User: A tyrosine on one of the target's strands lies among several binder side chains. What should I know before changing the binder?

The target, a bacterial repeat domain-containing protein from Methanobacterium: MTCQVRIHAGDNGSVSPQGEFEVEQSSHVYILAEPEPGYQVEMWYINGNQLYGGTKQFRVTAINNELEIRVTFSRTQ

The starting minibinder, 90 residues long: QEQELTEEEESEVQLLILLAINIFENVREPDAEEYFSEELLRIIEKRERQLKRAIRRVRGNRRLFRRLMRLRRRLRRVIRRVRRVVRRRQ

Structure prediction before any mutation:
């Protein structure tokens, strides 16, 4: 049984892996954000919901049929 | 009050479970405390309140009620830990 995962970054940074792929249910996906110079991670979203902020490394456990992960960036103060 | 889950309630419950599990996994990472903040605390507290409301709606489903209560107890422990770390820095 699989979970469809879609990962993308907002403006001012990038994320790896990026795009759409399938993983086994209950598996872990490790994701690394790369803010552009002068920026930092602002927030990680799962299925449009705020979950966790600040970290460049993010781990998601795939327990739904579909997961959309989005990371946003803000200027470093 | 006898409770049957609507499709909306079931969807909300599944989302809250997903969010809670993923909070637990990320706060267990070795460097997680470096990223604890007042913003994170507010986010996690919001999930706890949502879970509390969901628990009241599913009282008629004994198995689901117990599952959500367990998740809420774990989430409250996470809240106490995050609060302790954030407040220590002040």
């Amino acid at each position: 049984m699989t979970c469809q995962v879609r990962i993308h970054a907002g403006d001012n940074g990038s994320v790896s892996p990026q795009g759409e792929f399938e993983v086994e249910q209950s598996s872990h996906v490790y994701i690394l954000a790369e803010p552009e110079p002068g920026y930092q991670v602002e927030m990680w979203y799962i299925n449009g919901n705020q979950l966790y902020g600040g970290t460049k490394q993010f781990r998601v456990t795939a327990i739904n049929n579909e997961l959309e992960i989005r990371v946003t960036f803000s200027r470093t103060q | 009050q006898e409770q049957e889950l609507t499709e909306e309630e079931e969807s909300e419950v599944q989302l809250l479970i997903l969010l809670a599990i993923n909070i637990f996994e990320n706060v267990r990472e070795p460097d997680a405390e470096e990223y604890f903040s007042e913003e994170l605390l507010r986010i996690i507290e919001k999930r706890e309140r949502q879970l509390k409301r969901a628990i009241r709606r599913v009282r008629g489903n004994r198995r689901l009620f117990r599952r959500l209560m367990r998740l809420r107890r774990r989430l409250r422990r996470v809240i106490r830990r995050v609060r302790r770390v954030v407040r220590r820095r002040q």

Advisor: That tyrosine is the target's Y52, on a site made mostly of strands and met by two binder helices and their connecting loop. Structures and outcomes here come from computation, not experiment. Each mutant is compared with the baseline, the best design so far.

User: Does the binder bind better with E25D/Y35L?

Advisor: No, it is predicted to bind worse. On helix 1, D25 keeps the salt bridge to target R59 and adds a hydrogen bond to target T61. In the loop, L35 still rests against target G54 and T55. These contacts don't explain the decline.

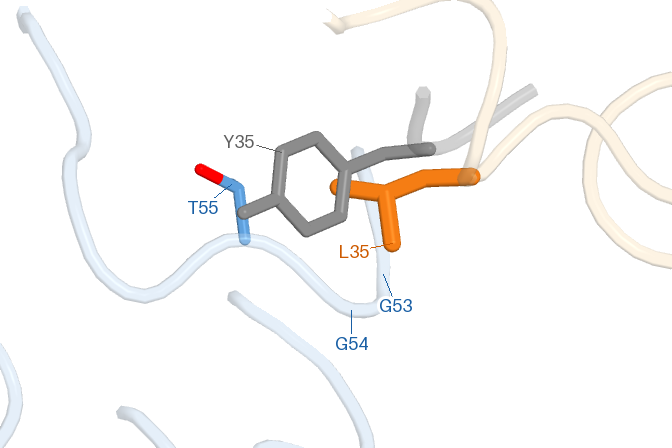
Y35L beside target G53, G54 and T55, with the old side chain gray, the new one orange and target residues blue. Each close-up shows one of several predicted models, with close polar atoms joined by dashes; a bond that most other predictions lack is treated as absent in the text.

User: Is L19Q/E29W an improvement or a regression?

Advisor: A large predicted regression. Helix 1's L19 touches target N49 and L51, while Q19 keeps only L51. In the loop, W29 trades a salt bridge with target R59 for contact with target Y30, Q57 and R59. Either mutation could be responsible.

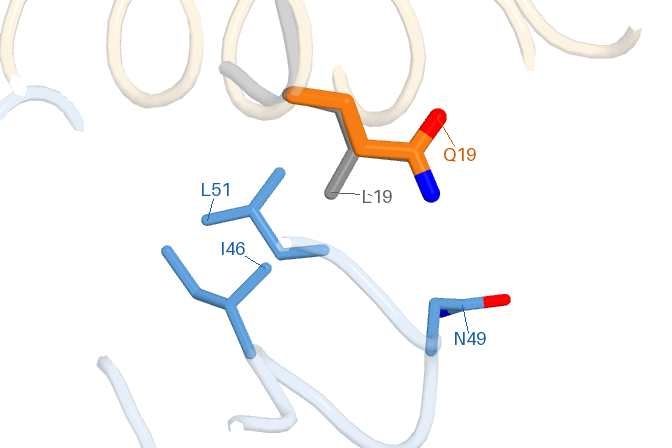
L19Q with target I46, N49 and L51.

User: Is the interaction likely to be reinforced by I43F?

Advisor: No, likely badly undermined. Helix 2's I43 nestles against target M43, Q50 and L51, whereas the mutant cannot be placed reliably. The ring may be too bulky.

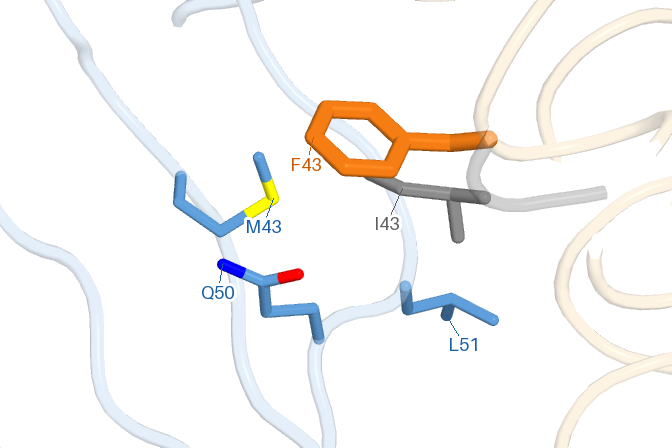
I43F with target M43, Q50 and L51.

User: Does I23L bind better?

Advisor: Yes, in the prediction, and it becomes the baseline. Helix 1's I23 leans on target L51, while L23 only grazes L51 and Y52. However, binder A32 and Y35 now engage target Y52, so leucine may let the loop settle closer.

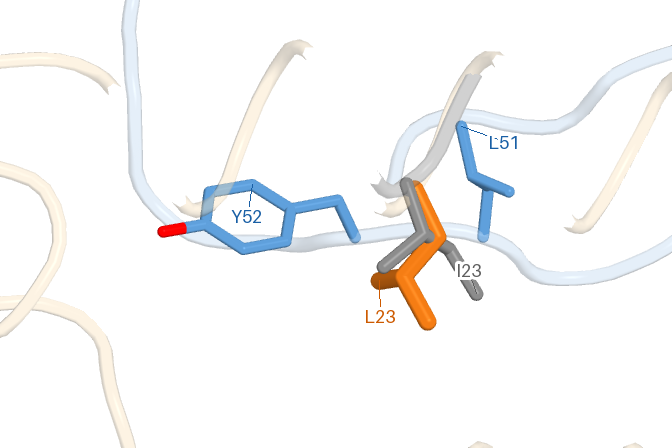
I23L with target L51 and Y52.

User: Is E25V a step forward or back?

Advisor: A predicted step forward, and it is kept. V25 lies against target R59, and binder E29 takes over the salt bridge. Binder I21 and L23 gain contact with target I63 and Y52, respectively, though the loop's new Y52 contacts lapse. One acidic partner may be enough for R59.

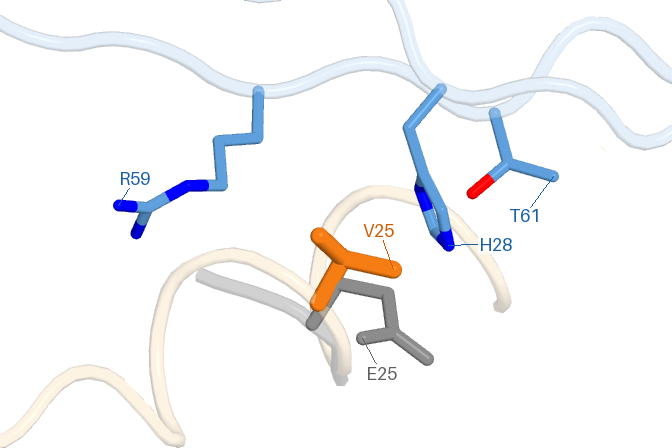
E25V with target H28, R59 and T61.

User: Would L23Q reinforce the interaction?

Advisor: No, it likely undermines it. Glutamine gives up leucine's contact with target Y52 and hydrogen-bonds to the backbone of target L51. That bond may not repay burying a polar group.

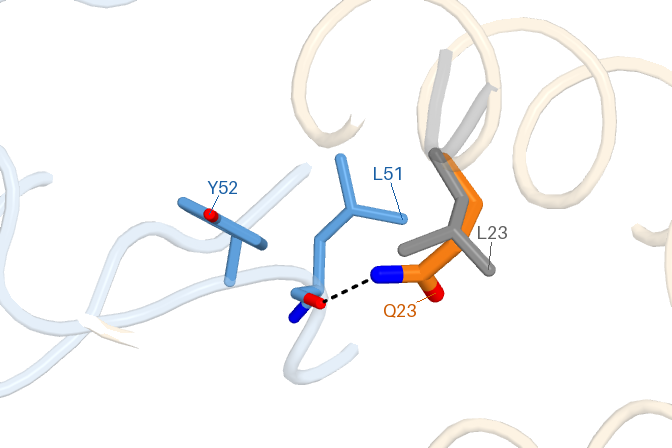
L23Q with target L51 and Y52.

User: Does V27W improve binding?

Advisor: No, predicted binding is far worse. Both residues touch target Y52 from helix 1, but binder L19 and E39 lose their target contacts, and binder R28 approaches the similarly charged target R59. Tryptophan's bulk probably shifts the binder.

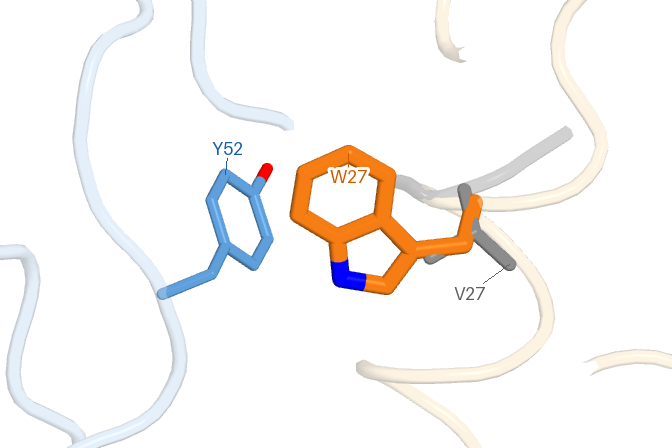
V27W with target Y52.

User: Is R47N a gain or a loss?

Advisor: A predicted loss. From helix 2, arginine hydrogen-bonds to the backbone of target Q50. Asparagine makes no lasting contact, perhaps because it is too short.

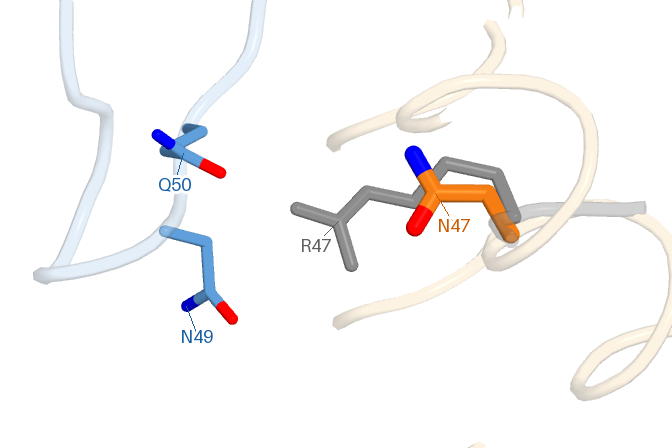
R47N with target N49 and Q50.

User: Is L15H/Y35S likely to strengthen the interaction?

Advisor: No, likely to weaken it. Helix 1's L15 only brushes target N47 and N49, while H15 hydrogen-bonds to N49. S35 bonds to target Y52 but no longer covers target G54 and T55. Losing the ring may matter, though the two effects can't be separated.

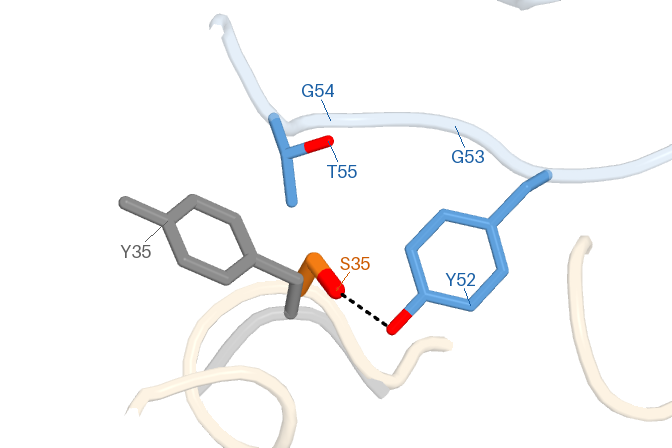
Y35S with target Y52, G53, G54 and T55.

User: Does R47M bind better?

Advisor: No, it is predicted to bind about the same, so arginine stays. Methionine loses the bond to target Q50 and just skims target L51. Given asparagine's result, a long side chain may matter more than that bond.

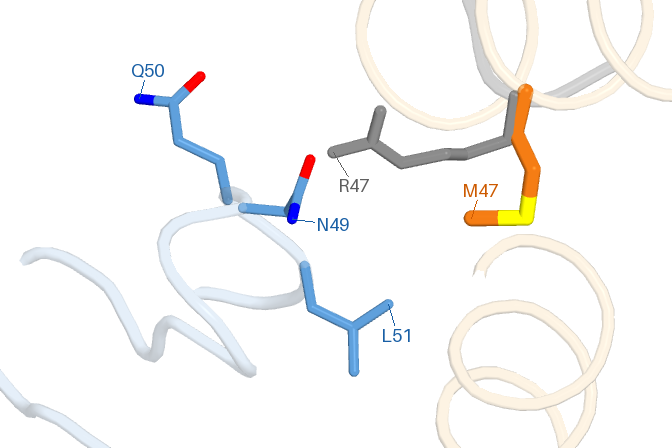
R47M with target N49, Q50 and L51.

User: Is L40Y an improvement or a regression?

Advisor: A steep predicted regression. Like leucine, tyrosine meets target Y52 from helix 2, but binder L23, E39 and I43 each lose a target contact. The ring probably crowds its neighbours.

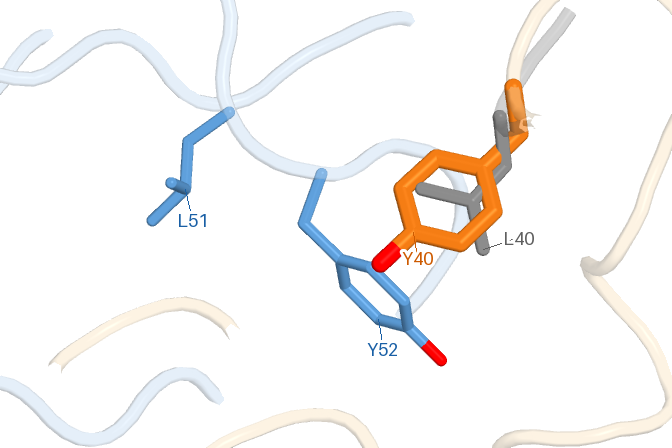
L40Y with target L51 and Y52.

User: Would Y35F reinforce the interaction?

Advisor: No, it likely leaves it as is, and tyrosine stays. Phenylalanine covers target G54 and T55 too, suggesting the hydroxyl is dispensable.

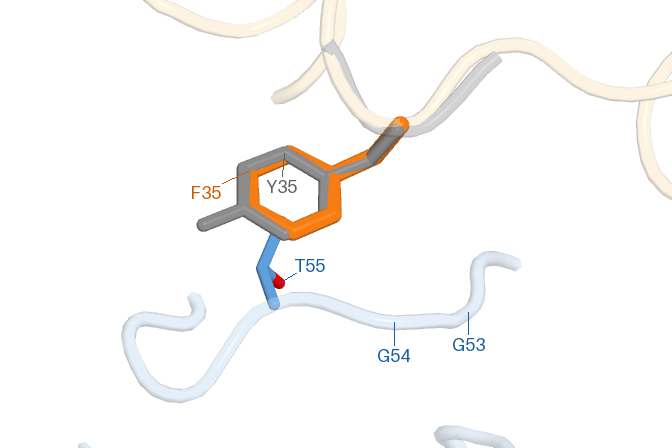
Y35F with target G53, G54 and T55.

User: Is binding better with L40F?

Advisor: No, far worse in the prediction. F40 still touches target Y52, but the same neighbouring contacts vanish as with tyrosine. That points to the ring's bulk rather than the hydroxyl.

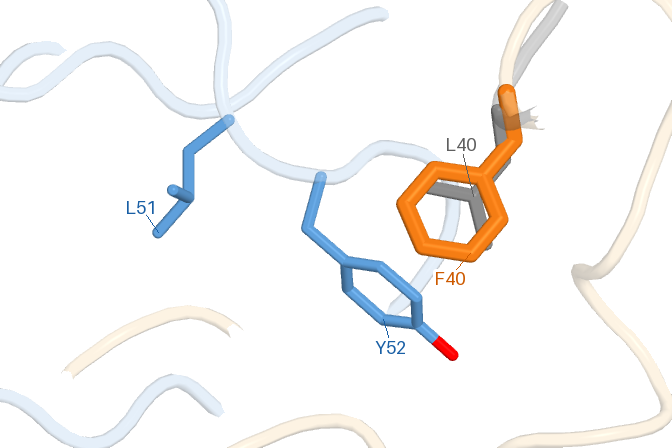
L40F with target L51 and Y52.

User: Is A32P an advance or a setback?

Advisor: A predicted setback. Either loop residue only grazes target Y52, though binder I43 loses touch with target L51. The contacts say little, but proline may restrict the loop's shape.

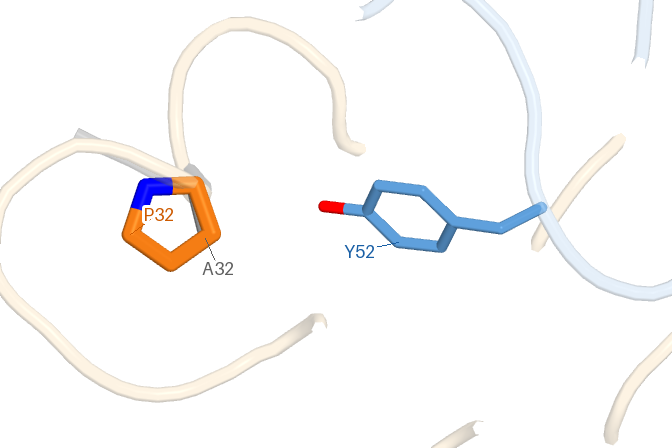
A32P with target Y52.

User: Is the interaction likely to be reinforced by N26Q/L40Q?

Advisor: Yes, likely reinforced, and both join the baseline. Like asparagine, helix 1's Q26 touches target Y52 and F58 and bonds to the backbone of target R59, though its own backbone bond to Y52 is gone. Q40 keeps leucine's Y52 contact and adds hydrogen bonds to the backbone of target L51 and G53. Binder A32 and Y35 also regain Y52. A slender amide plausibly suits this exposed backbone, but neither mutation can be credited alone.

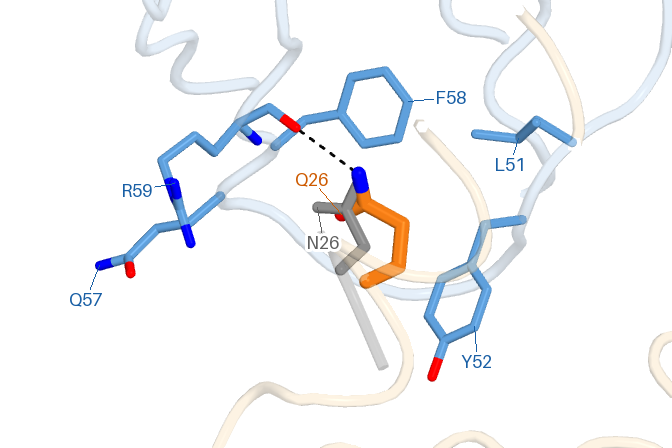
N26Q with target L51, Y52, Q57, F58 and R59.

User: Does L18D bind better?

Advisor: No, it is predicted to bind far worse. Helix 1's L18 sits among target I46, I63, N64 and L67, while aspartate hardly reaches target N47, I63 and N64. A short, charged side chain probably suits this greasy patch poorly.

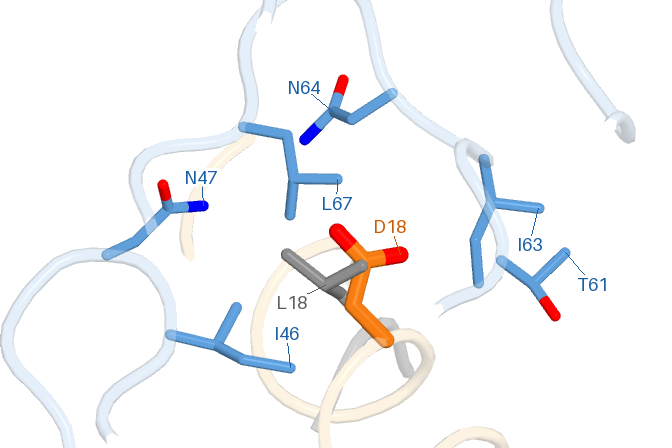
L18D with target I46, N47, T61, I63, N64 and L67.

User: Is Q26W/A32L an improvement or a regression?

Advisor: A large predicted regression. W26 keeps target Y52 but loses target F58 and the bond to R59's backbone. L32 touches target T55 instead of bonding to Y52, and binder E29 loses its salt bridge. Added bulk at either position may be the cause.

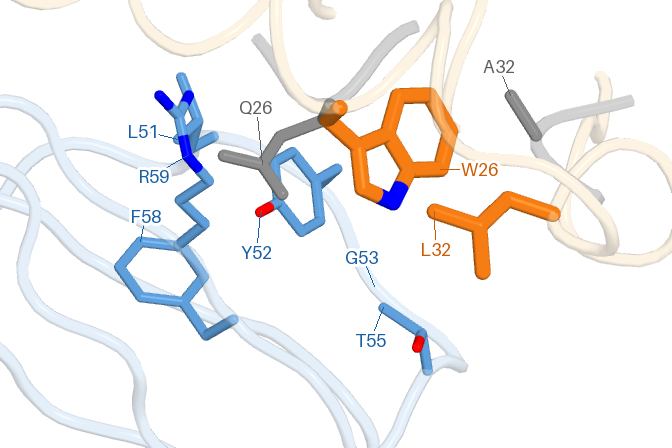
Q26W/A32L with target L51, Y52, G53, T55, F58 and R59.

User: Which design comes out best, and what does this target want?

Advisor: The best carries I23L/E25V/N26Q/L40Q and is predicted to bind far better than the start, with a confidently modelled interface.

Its sequence: QEQELTEEEESEVQLLILLAINLFVQVREPDAEEYFSEEQLRIIEKRERQLKRAIRRVRGNRRLFRRLMRLRRRLRRVIRRVRRVVRRRQ

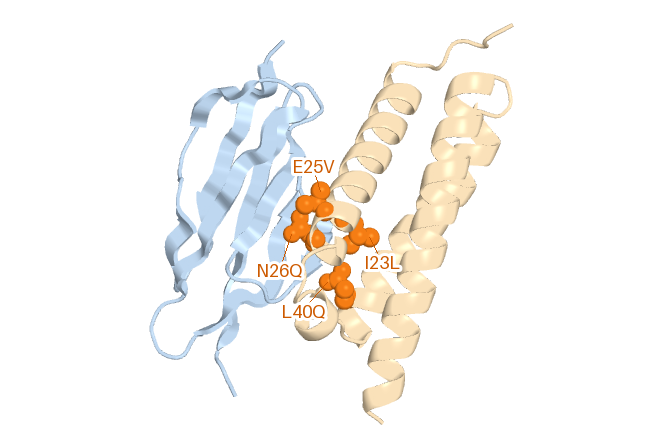
The final complex, with the target pale blue, the binder pale orange and side chains that differ from the start as orange spheres.

The predictions favor compact hydrophobic side chains at binder L18, in the target's I46, I63 and L67 patch, at L23, beside target Y52, and at I43, against target M43. They favor V25 with an acidic E29 beside target R59, and Q26 with Q40, as a pair, bonding to the target's backbone. Binder L19 and N22 also make contacts, but neither is tested alone.

In the binder, either tyrosine or phenylalanine serves at 35, and a long side chain seems preferred at 47. The predictions disfavor aromatic rings at 27, 40 and 43, aspartate at 18, glutamine at 23 and proline at 32. Around target Y52, they appear to reward a close fit over added bulk.